# Substitutions in a minibinder against an NAD-dependent epimerase/dehydratase domain-containing protein

The target was an NAD-dependent epimerase/dehydratase domain-containing protein from Bacteroidota.

Target sequence: MLLLTGASGFIGKHLLSHLIERYGKENIVCLTSQPITECTYLLHNNYQFESDFFLKNGLQNIDTIIHAGAFTPKKGSEANNIQSSNSNIFHTEKLLNAALPHLKKFIYLSTLDVYDNENIISEDTLEKPASLYGHSKLYSEKMVESWGKENNKSVQILRIGHVYGPGEEAYQKIIPATIHNILSGKPVQIWGTGEELRSFIYIKDIVKAIINSIHLKDTGVINLVGNRSISINDLVNIITQISNKEVIIEKIPVEKKGRDFVFDSSKMNALLLPHETSLEEGLREEFEYMKKNKK

Starting binder sequence: GIQELIEELERLAVKIRAVKRQINDLLENGRGEPDFEERLEKLEEKFLRLGTRYWKTSQALKRAGDPDAQFMANQVFSQ

Here is the predicted structure of the unmutated complex.
Amino acid sequence: MLLLTGASGFIGKHLLSHLIERYGKENIVCLTSQPITECTYLLHNNYQFESDFFLKNGLQNIDTIIHAGAFTPKKGSEANNIQSSNSNIFHTEKLLNAALPHLKKFIYLSTLDVYDNENIISEDTLEKPASLYGHSKLYSEKMVESWGKENNKSVQILRIGHVYGPGEEAYQKIIPATIHNILSGKPVQIWGTGEELRSFIYIKDIVKAIINSIHLKDTGVINLVGNRSISINDLVNIITQISNKEVIIEKIPVEKKGRDFVFDSSKMNALLLPHETSLEEGLREEFEYMKKNKK
Amino acid sequence: GIQELIEELERLAVKIRAVKRQINDLLENGRGEPDFEERLEKLEEKFLRLGTRYWKTSQALKRAGDPDAQFMANQVFSQ
Repeated sequence: MLLLTGASGFIGKHLLSHLIERYGKENIVCLTSQPITECTYLLHNNYQFESDFFLKNGLQNIDTIIHAGAFTPKKGSEANNIQSSNSNIFHTEKLLNAALPHLKKFIYLSTLDVYDNENIISEDTLEKPASLYGHSKLYSEKMVESWGKENNKSVQILRIGHVYGPGEEAYQKIIPATIHNILSGKPVQIWGTGEELRSFIYIKDIVKAIINSIHLKDTGVINLVGNRSISINDLVNIITQISNKEVIIEKIPVEKKGRDFVFDSSKMNALLLPHETSLEEGLREEFEYMKKNKK
Repeated sequence: GIQELIEELERLAVKIRAVKRQINDLLENGRGEPDFEERLEKLEEKFLRLGTRYWKTSQALKRAGDPDAQFMANQVFSQ
């Protein structure tokens, strides 16, 4: 039986749907703050439960945890919120302390925000979080790793990059903002030169990689990141082409040039994800989703 | 030894590239076929089995002090 946290989040919703399809809803339990209809769930109030919580609810057969539940900043100003960042540590600790006699594996969804390097970033790159959010996720990784060693349990740390796809529009990110402005007939804003390089990974590929990681052993940290580095300008151009609309670009001056963030995805490609959705295909799916659900 | 690890990586790379070509051909030319999903899943399983062996061998080579192991992985798995 699989325990999933964070089923209401962007990644969690897509992940829950595919877990049910693959394993059957009777083999999935969600830890959630709100009722759901898709499968069995336990309600929590900010993880305020005792170590016997799962046992007294008859859930002694949980053998795998996928911890996708986390505070994730929706905008940059939230990344240094102390209480929200600390909740990532506290919620992870509560799960690690739960009495689960058959638990074999803990999969932790972390972040690429643990890195800050101008060279190509790989899993061997020294971590250097720039925010309390990044620090909270890195510390939680260390807690999970230490717990796994001490208790002889399998752990998998997955550092998630910039995920895009249907349902992300609740976040203040460039892709949904660009799509929204095109659909609304408004100018698309590019801050600075737009030449900074980024990598994007499609939501379906992230879900596939997470599910494939359930059976990995002793592979360490894996970065989940798109294999294509693209400038903000080129990203906007692809979305413009998908729209078949004339789009006005508004360049907004900034004092500092944006930095490139370029990643080596080869560990993910070898171990978890042989084929990625093309950026053109994934952006079209998100565009059509937002067009259909325009608000 | 180091040379044996390098030769194993080269053998795996050939096999991985062959499977990658089969996946790419299926994606480009096979999407309308009734067994497309089953065929893709089989090829991806083969790719990941070979990729796991490649990764483990490259880690052994890196521990033996060959800095080129990371560069070779990029050439095999990146597009």

Every structure and binding outcome described here was computed, not measured.

## Mutant 1

R31->M/E44->K/G51->A came out far behind the starting design, the initial baseline, in the prediction. No reliable pose emerged. On binder helix 2, E44 had formed a salt bridge with target K208, and G51 had grazed target A270 and L271. Loop residue R31 had only brushed target E281. Placing a lysine opposite K208 plausibly turned attraction into repulsion, though the other substitutions may have contributed.

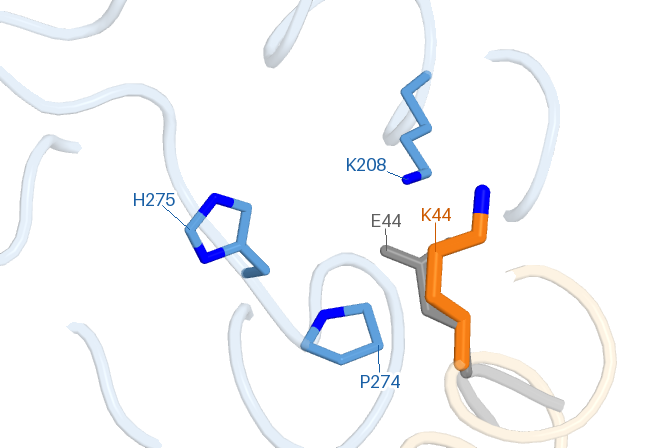
Binder E44->K near target K208, P274 and H275, with the mutant laid onto the earlier pose (old side chain gray, new orange, target blue). In every panel, a dashed line is a polar contact in that particular model; the text counts only contacts that most of the models share.

## Mutant 2

With F47->M/L48->H/Q70->F, the modelled interface deteriorated sharply, leaving no trustworthy pose. Binder F47 had rested against target P274, and L48 against target L271, L272 and P274. Histidine is a polar replacement for a leucine in such greasy surroundings. Phenylalanine also could not reproduce the hydrogen bonds from Q70, on helix 3, to target D264 and S266.

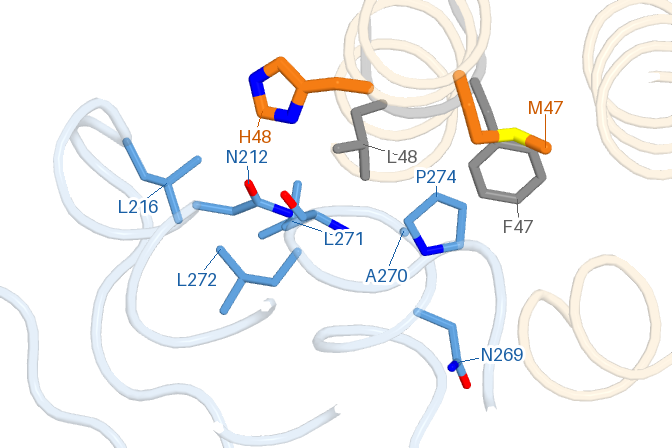
Binder L48->H and F47->M beside target A270, L271, L272 and P274.

## Mutant 3

G51->S/N74->R finished well behind the baseline in the prediction. Binder S51 met target A270 and hydrogen-bonded to its backbone. On helix 3, R74 formed a salt bridge with target D264, which the asparagine had scarcely reached. These apparent gains did not explain the loss, although the close approach at position 51 may have left little room for a side chain.

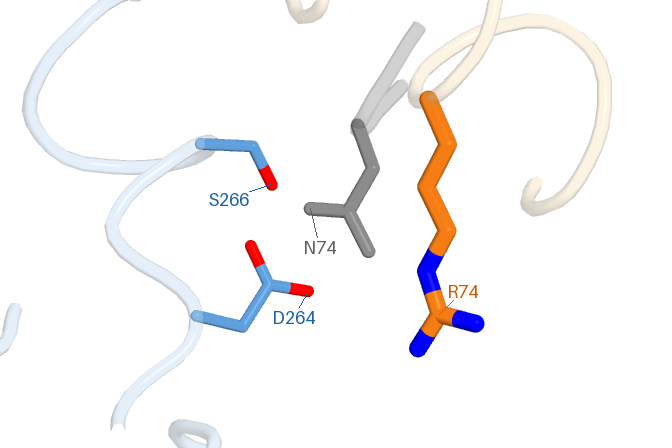
Binder N74->R with target D264 and S266.

## Mutant 4

For F47->R/Q79->I, the modelled interface deteriorated badly. Binder R47 still lay against target P274, while terminal position 79 made no lasting contact in either form. Aromatic rings stack well on proline, so a flexible, charged arginine was probably a poor stand-in.

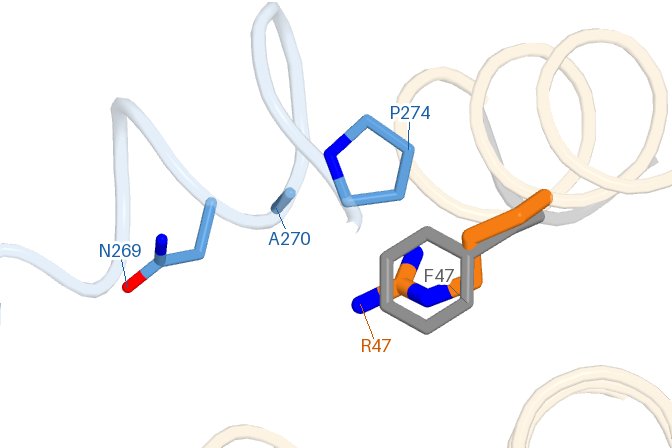
Binder F47->R near target N269, A270 and P274.

## Mutant 5

The prediction put R31->H/F47->Q behind the baseline. Binder H31 lost the arginine's faint contact with target E281, and Q47 stayed against target P274. Again, reaching the proline with a polar side chain seemed insufficient, though the loop substitution could have shared the blame.

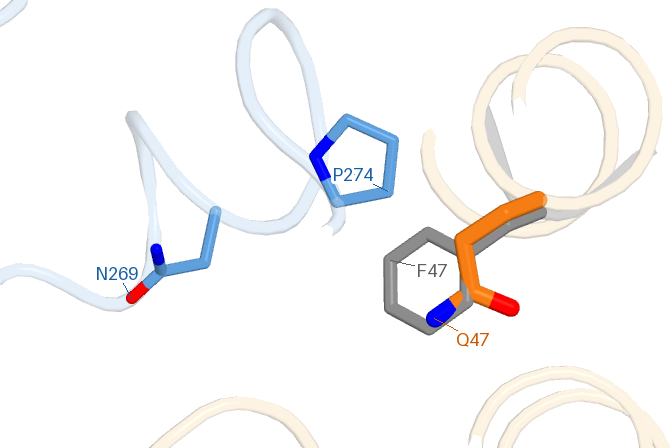
Binder F47->Q beside target N269 and P274.

## Mutant 6

L48->Y/G51->L/N74->R fell a long way behind in the prediction. The pose shifted: binder Y48 left the leucine's patch for target N212, H215 and L216, hydrogen-bonding to N212. Binder L51 leaned on target L271, and R74 found no steady partner.

Binder E44 traded target K208 and P274 for a salt bridge with target R22, and binder L27, on helix 1, lost target H275. The extra bulk at 48 and 51 may have pushed helix 2 out of its seat.

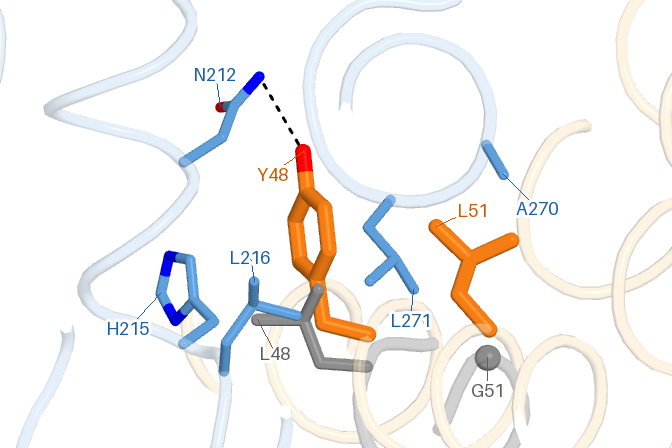
Binder L48->Y and G51->L with target N212, H215, L216, A270 and L271, the old binder laid onto the new pose.

## Mutant 7

F71->K/N74->R/Q75->E came out ahead in the prediction and became the baseline. Binder R74 now lay against target D264, a sensible place for a positive side chain. Positions 71 and 75, also on helix 3, had no steady target contact before or after. Lysine and glutamate spaced four apart can stabilize a helix, so arginine could not be given sole credit. Its presence here did, however, cast suspicion on the substitutions that accompanied it in mutants 3 and 6.

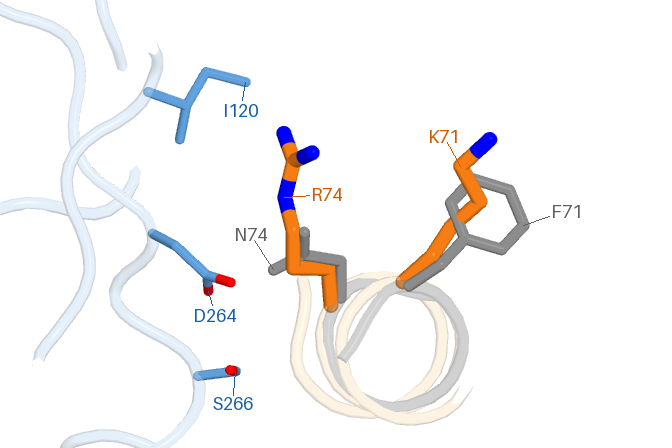
Binder N74->R and F71->K, shown with target I120, D264 and S266.

## Mutant 8

Under L27->R/L48->H/K56->R, the modelled interface deteriorated severely. No dependable pose was found. Binder L27 had touched target H275, L48 had covered target L271, L272 and P274, and K56 had lacked a steady partner. Both mutants carrying H48 had now lost their pose, suggesting that this patch needed a nonpolar residue, although neither tested histidine alone.

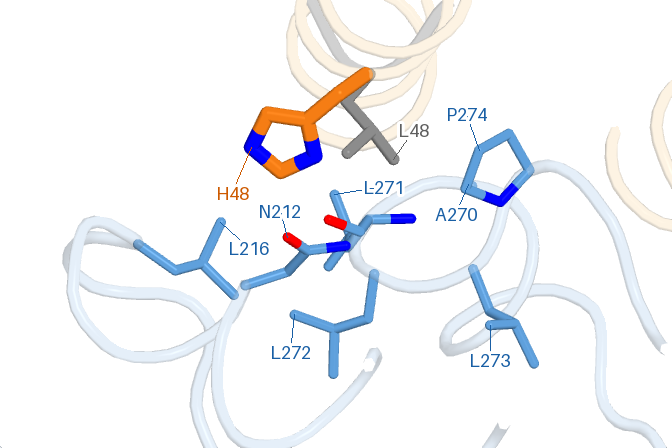
Binder L48->H among target residues including L271, L272, L273 and P274.

## Mutant 9

F47->I/K62->R/R74->P landed far behind the baseline in the prediction. Binder I47 kept target P274, and R62 preserved the lysine's salt bridge with target D124. P74 lost target D264, and proline, lacking a backbone NH, probably disturbed helix 3. Other contacts went too, including binder L48 with target L271 and the hydrogen bond from binder Q70 to D264.

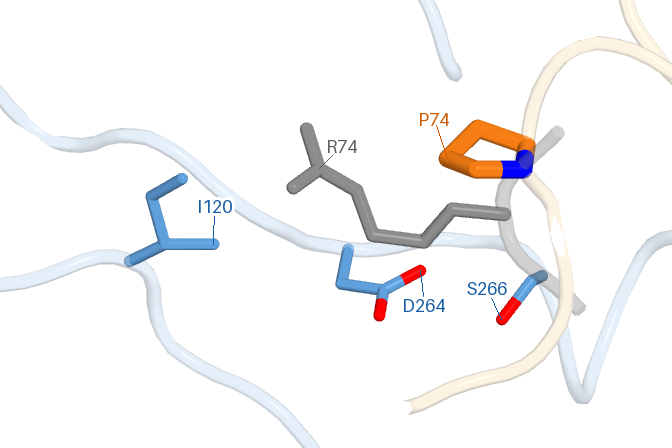
Binder R74->P near target I120, D264 and S266.

## Mutant 10

With T52->S/A73->F, the modelled interface improved, and both substitutions were carried into the baseline. Binder A73, on helix 3, had only skimmed target S266, whereas F73 spread across target S266, K267 and A270. On helix 2, S52 kept just a light touch on target A270 and L271, having sat firmly against L271 as threonine.

The ring filling spare space was the likeliest benefit, though it was not tested alone. The gain came despite losing the salt bridge from binder K62 to target D124, Q70's hydrogen bond to target D264, and F77's contact with target N269. In this baseline, binder R74 also formed a salt bridge with D264.

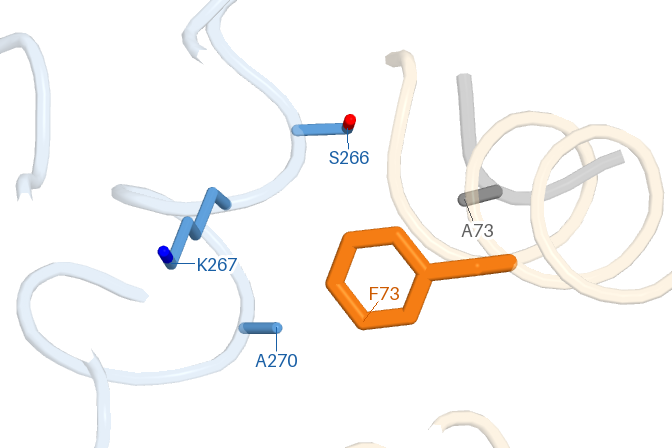
Binder A73->F with target S266, K267 and A270.

## Mutant 11

R74->N/F77->L trailed the new baseline by a wide margin in the prediction. Binder N74 gave up the salt bridge with target D264 and only grazed target S266. L77 lost the phenylalanine's hold on target S266 and A270. Both shorter side chains apparently fell short of their partners, and a restored salt bridge from binder K62 to target D124 did not compensate.

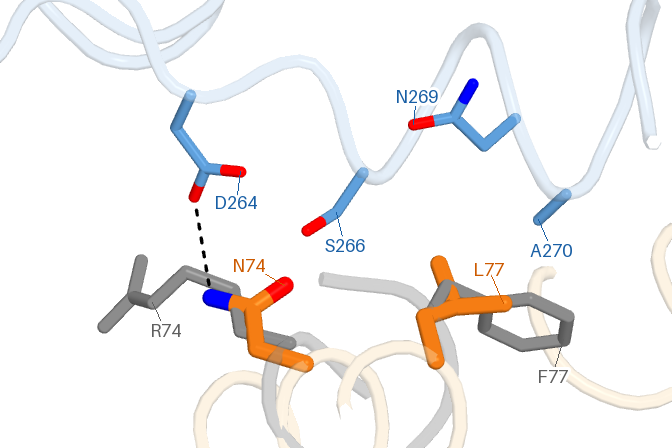
Binder R74->N and F77->L near target D264, S266, N269 and A270.

## Mutant 12

The substitutions F47->R/F77->I made the modelled interface deteriorate greatly. Binder R47 retained target P274 and hydrogen-bonded to the backbone of target N269. I77 touched target S266, N269 and A270, and binder K62 regained target D124. The contacts alone did not account for the drop, but the broad, flat faces of the phenylalanines may have fitted better.

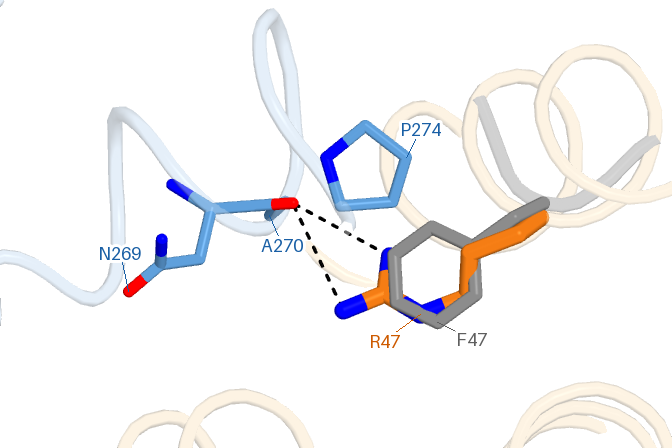
Binder F47->R alongside target N269, A270 and P274.

## Mutant 13

Q70->R/R74->N/F77->L also came out far behind in the prediction. Binder Q70's slight contact with target D124 vanished with arginine. N74 hydrogen-bonded to target S265, S266 and N269, but the salt bridge with target D264 was gone. L77 again had no steady partner, and binder F73 lost target K267. The new hydrogen bonds seemingly could not replace the charge pair and aromatic packing.

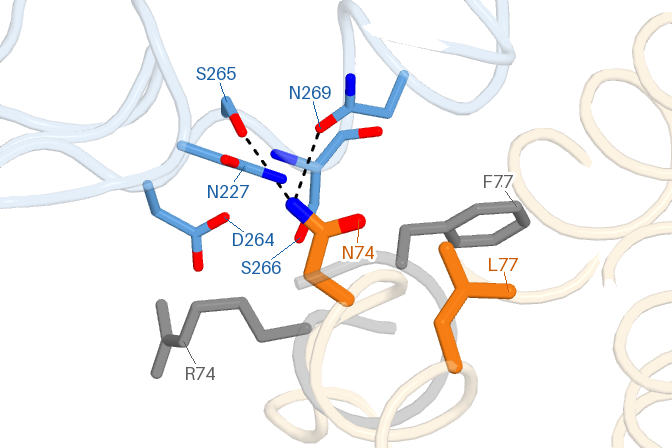
Binder R74->N and F77->L with target D264, S265, S266 and N269, the old binder laid onto the new pose.

## Mutant 14

L48->F/K62->D ended up behind the baseline in the prediction. Binder F48 kept target L271, L272 and P274 and also reached target N212. D62 lost the lysine's weak contact with target D124. The ring may have crowded a site suited to leucine, or the aspartate may have been repelled by D124.

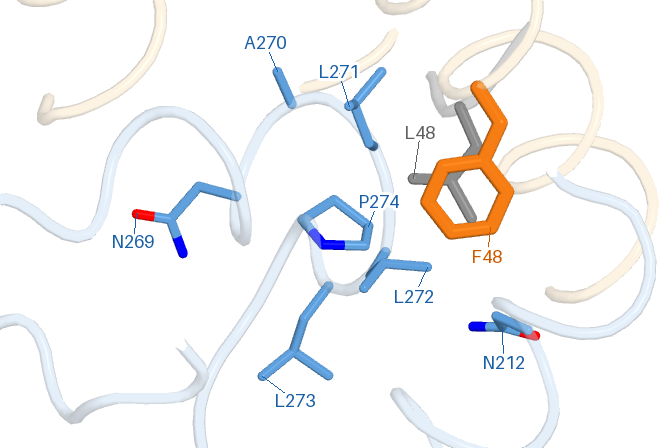
Binder L48->F with target N212, L271, L272 and P274.

## What the predictions favored

The best design was mutant 10, carrying T52->S/F71->K/A73->F/N74->R/Q75->E relative to the start. It came out far ahead of the starting design in the prediction, with a confidently modelled interface.

Final binder sequence: GIQELIEELERLAVKIRAVKRQINDLLENGRGEPDFEERLEKLEEKFLRLGSRYWKTSQALKRAGDPDAQKMFREVFSQ

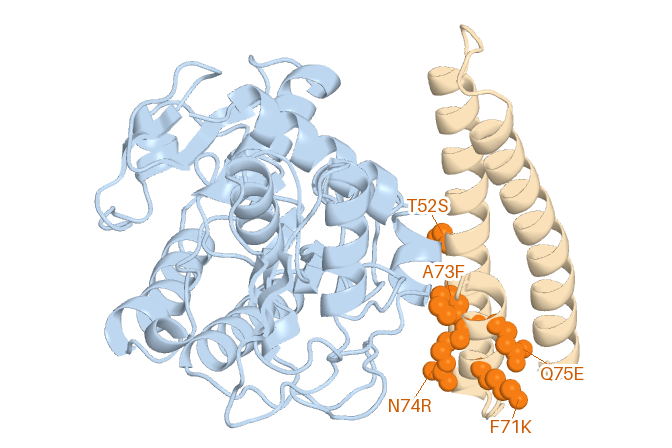
The final complex, with the target pale blue, the binder pale orange and side chains that differ from the start as orange spheres.

The predictions favored nonpolar coverage of the target surface from S266 to H275. On binder helix 2, that meant leucine at 48 against target L271, L272 and P274, phenylalanine at 47 against P274, and tryptophan at 55 against target K267 and L271. Helix 3 supplied phenylalanines at 73 and 77 over target S266 and A270, while helix 1 placed L27 against target H275.

Complementary charges flanked this core: an acidic binder residue at 44 for target K208, and arginine at 74 for target D264. The salt bridge from binder position 62 to target D124 appeared dispensable.

The predictions disfavored mutants that replaced F47, L48 or F77, added a side chain at G51, reversed the charge at 44 or put proline into helix 3. Because substitutions always came in groups, these preferences remained inferences, but extra hydrogen bonds repeatedly failed to make up for altering the nonpolar core.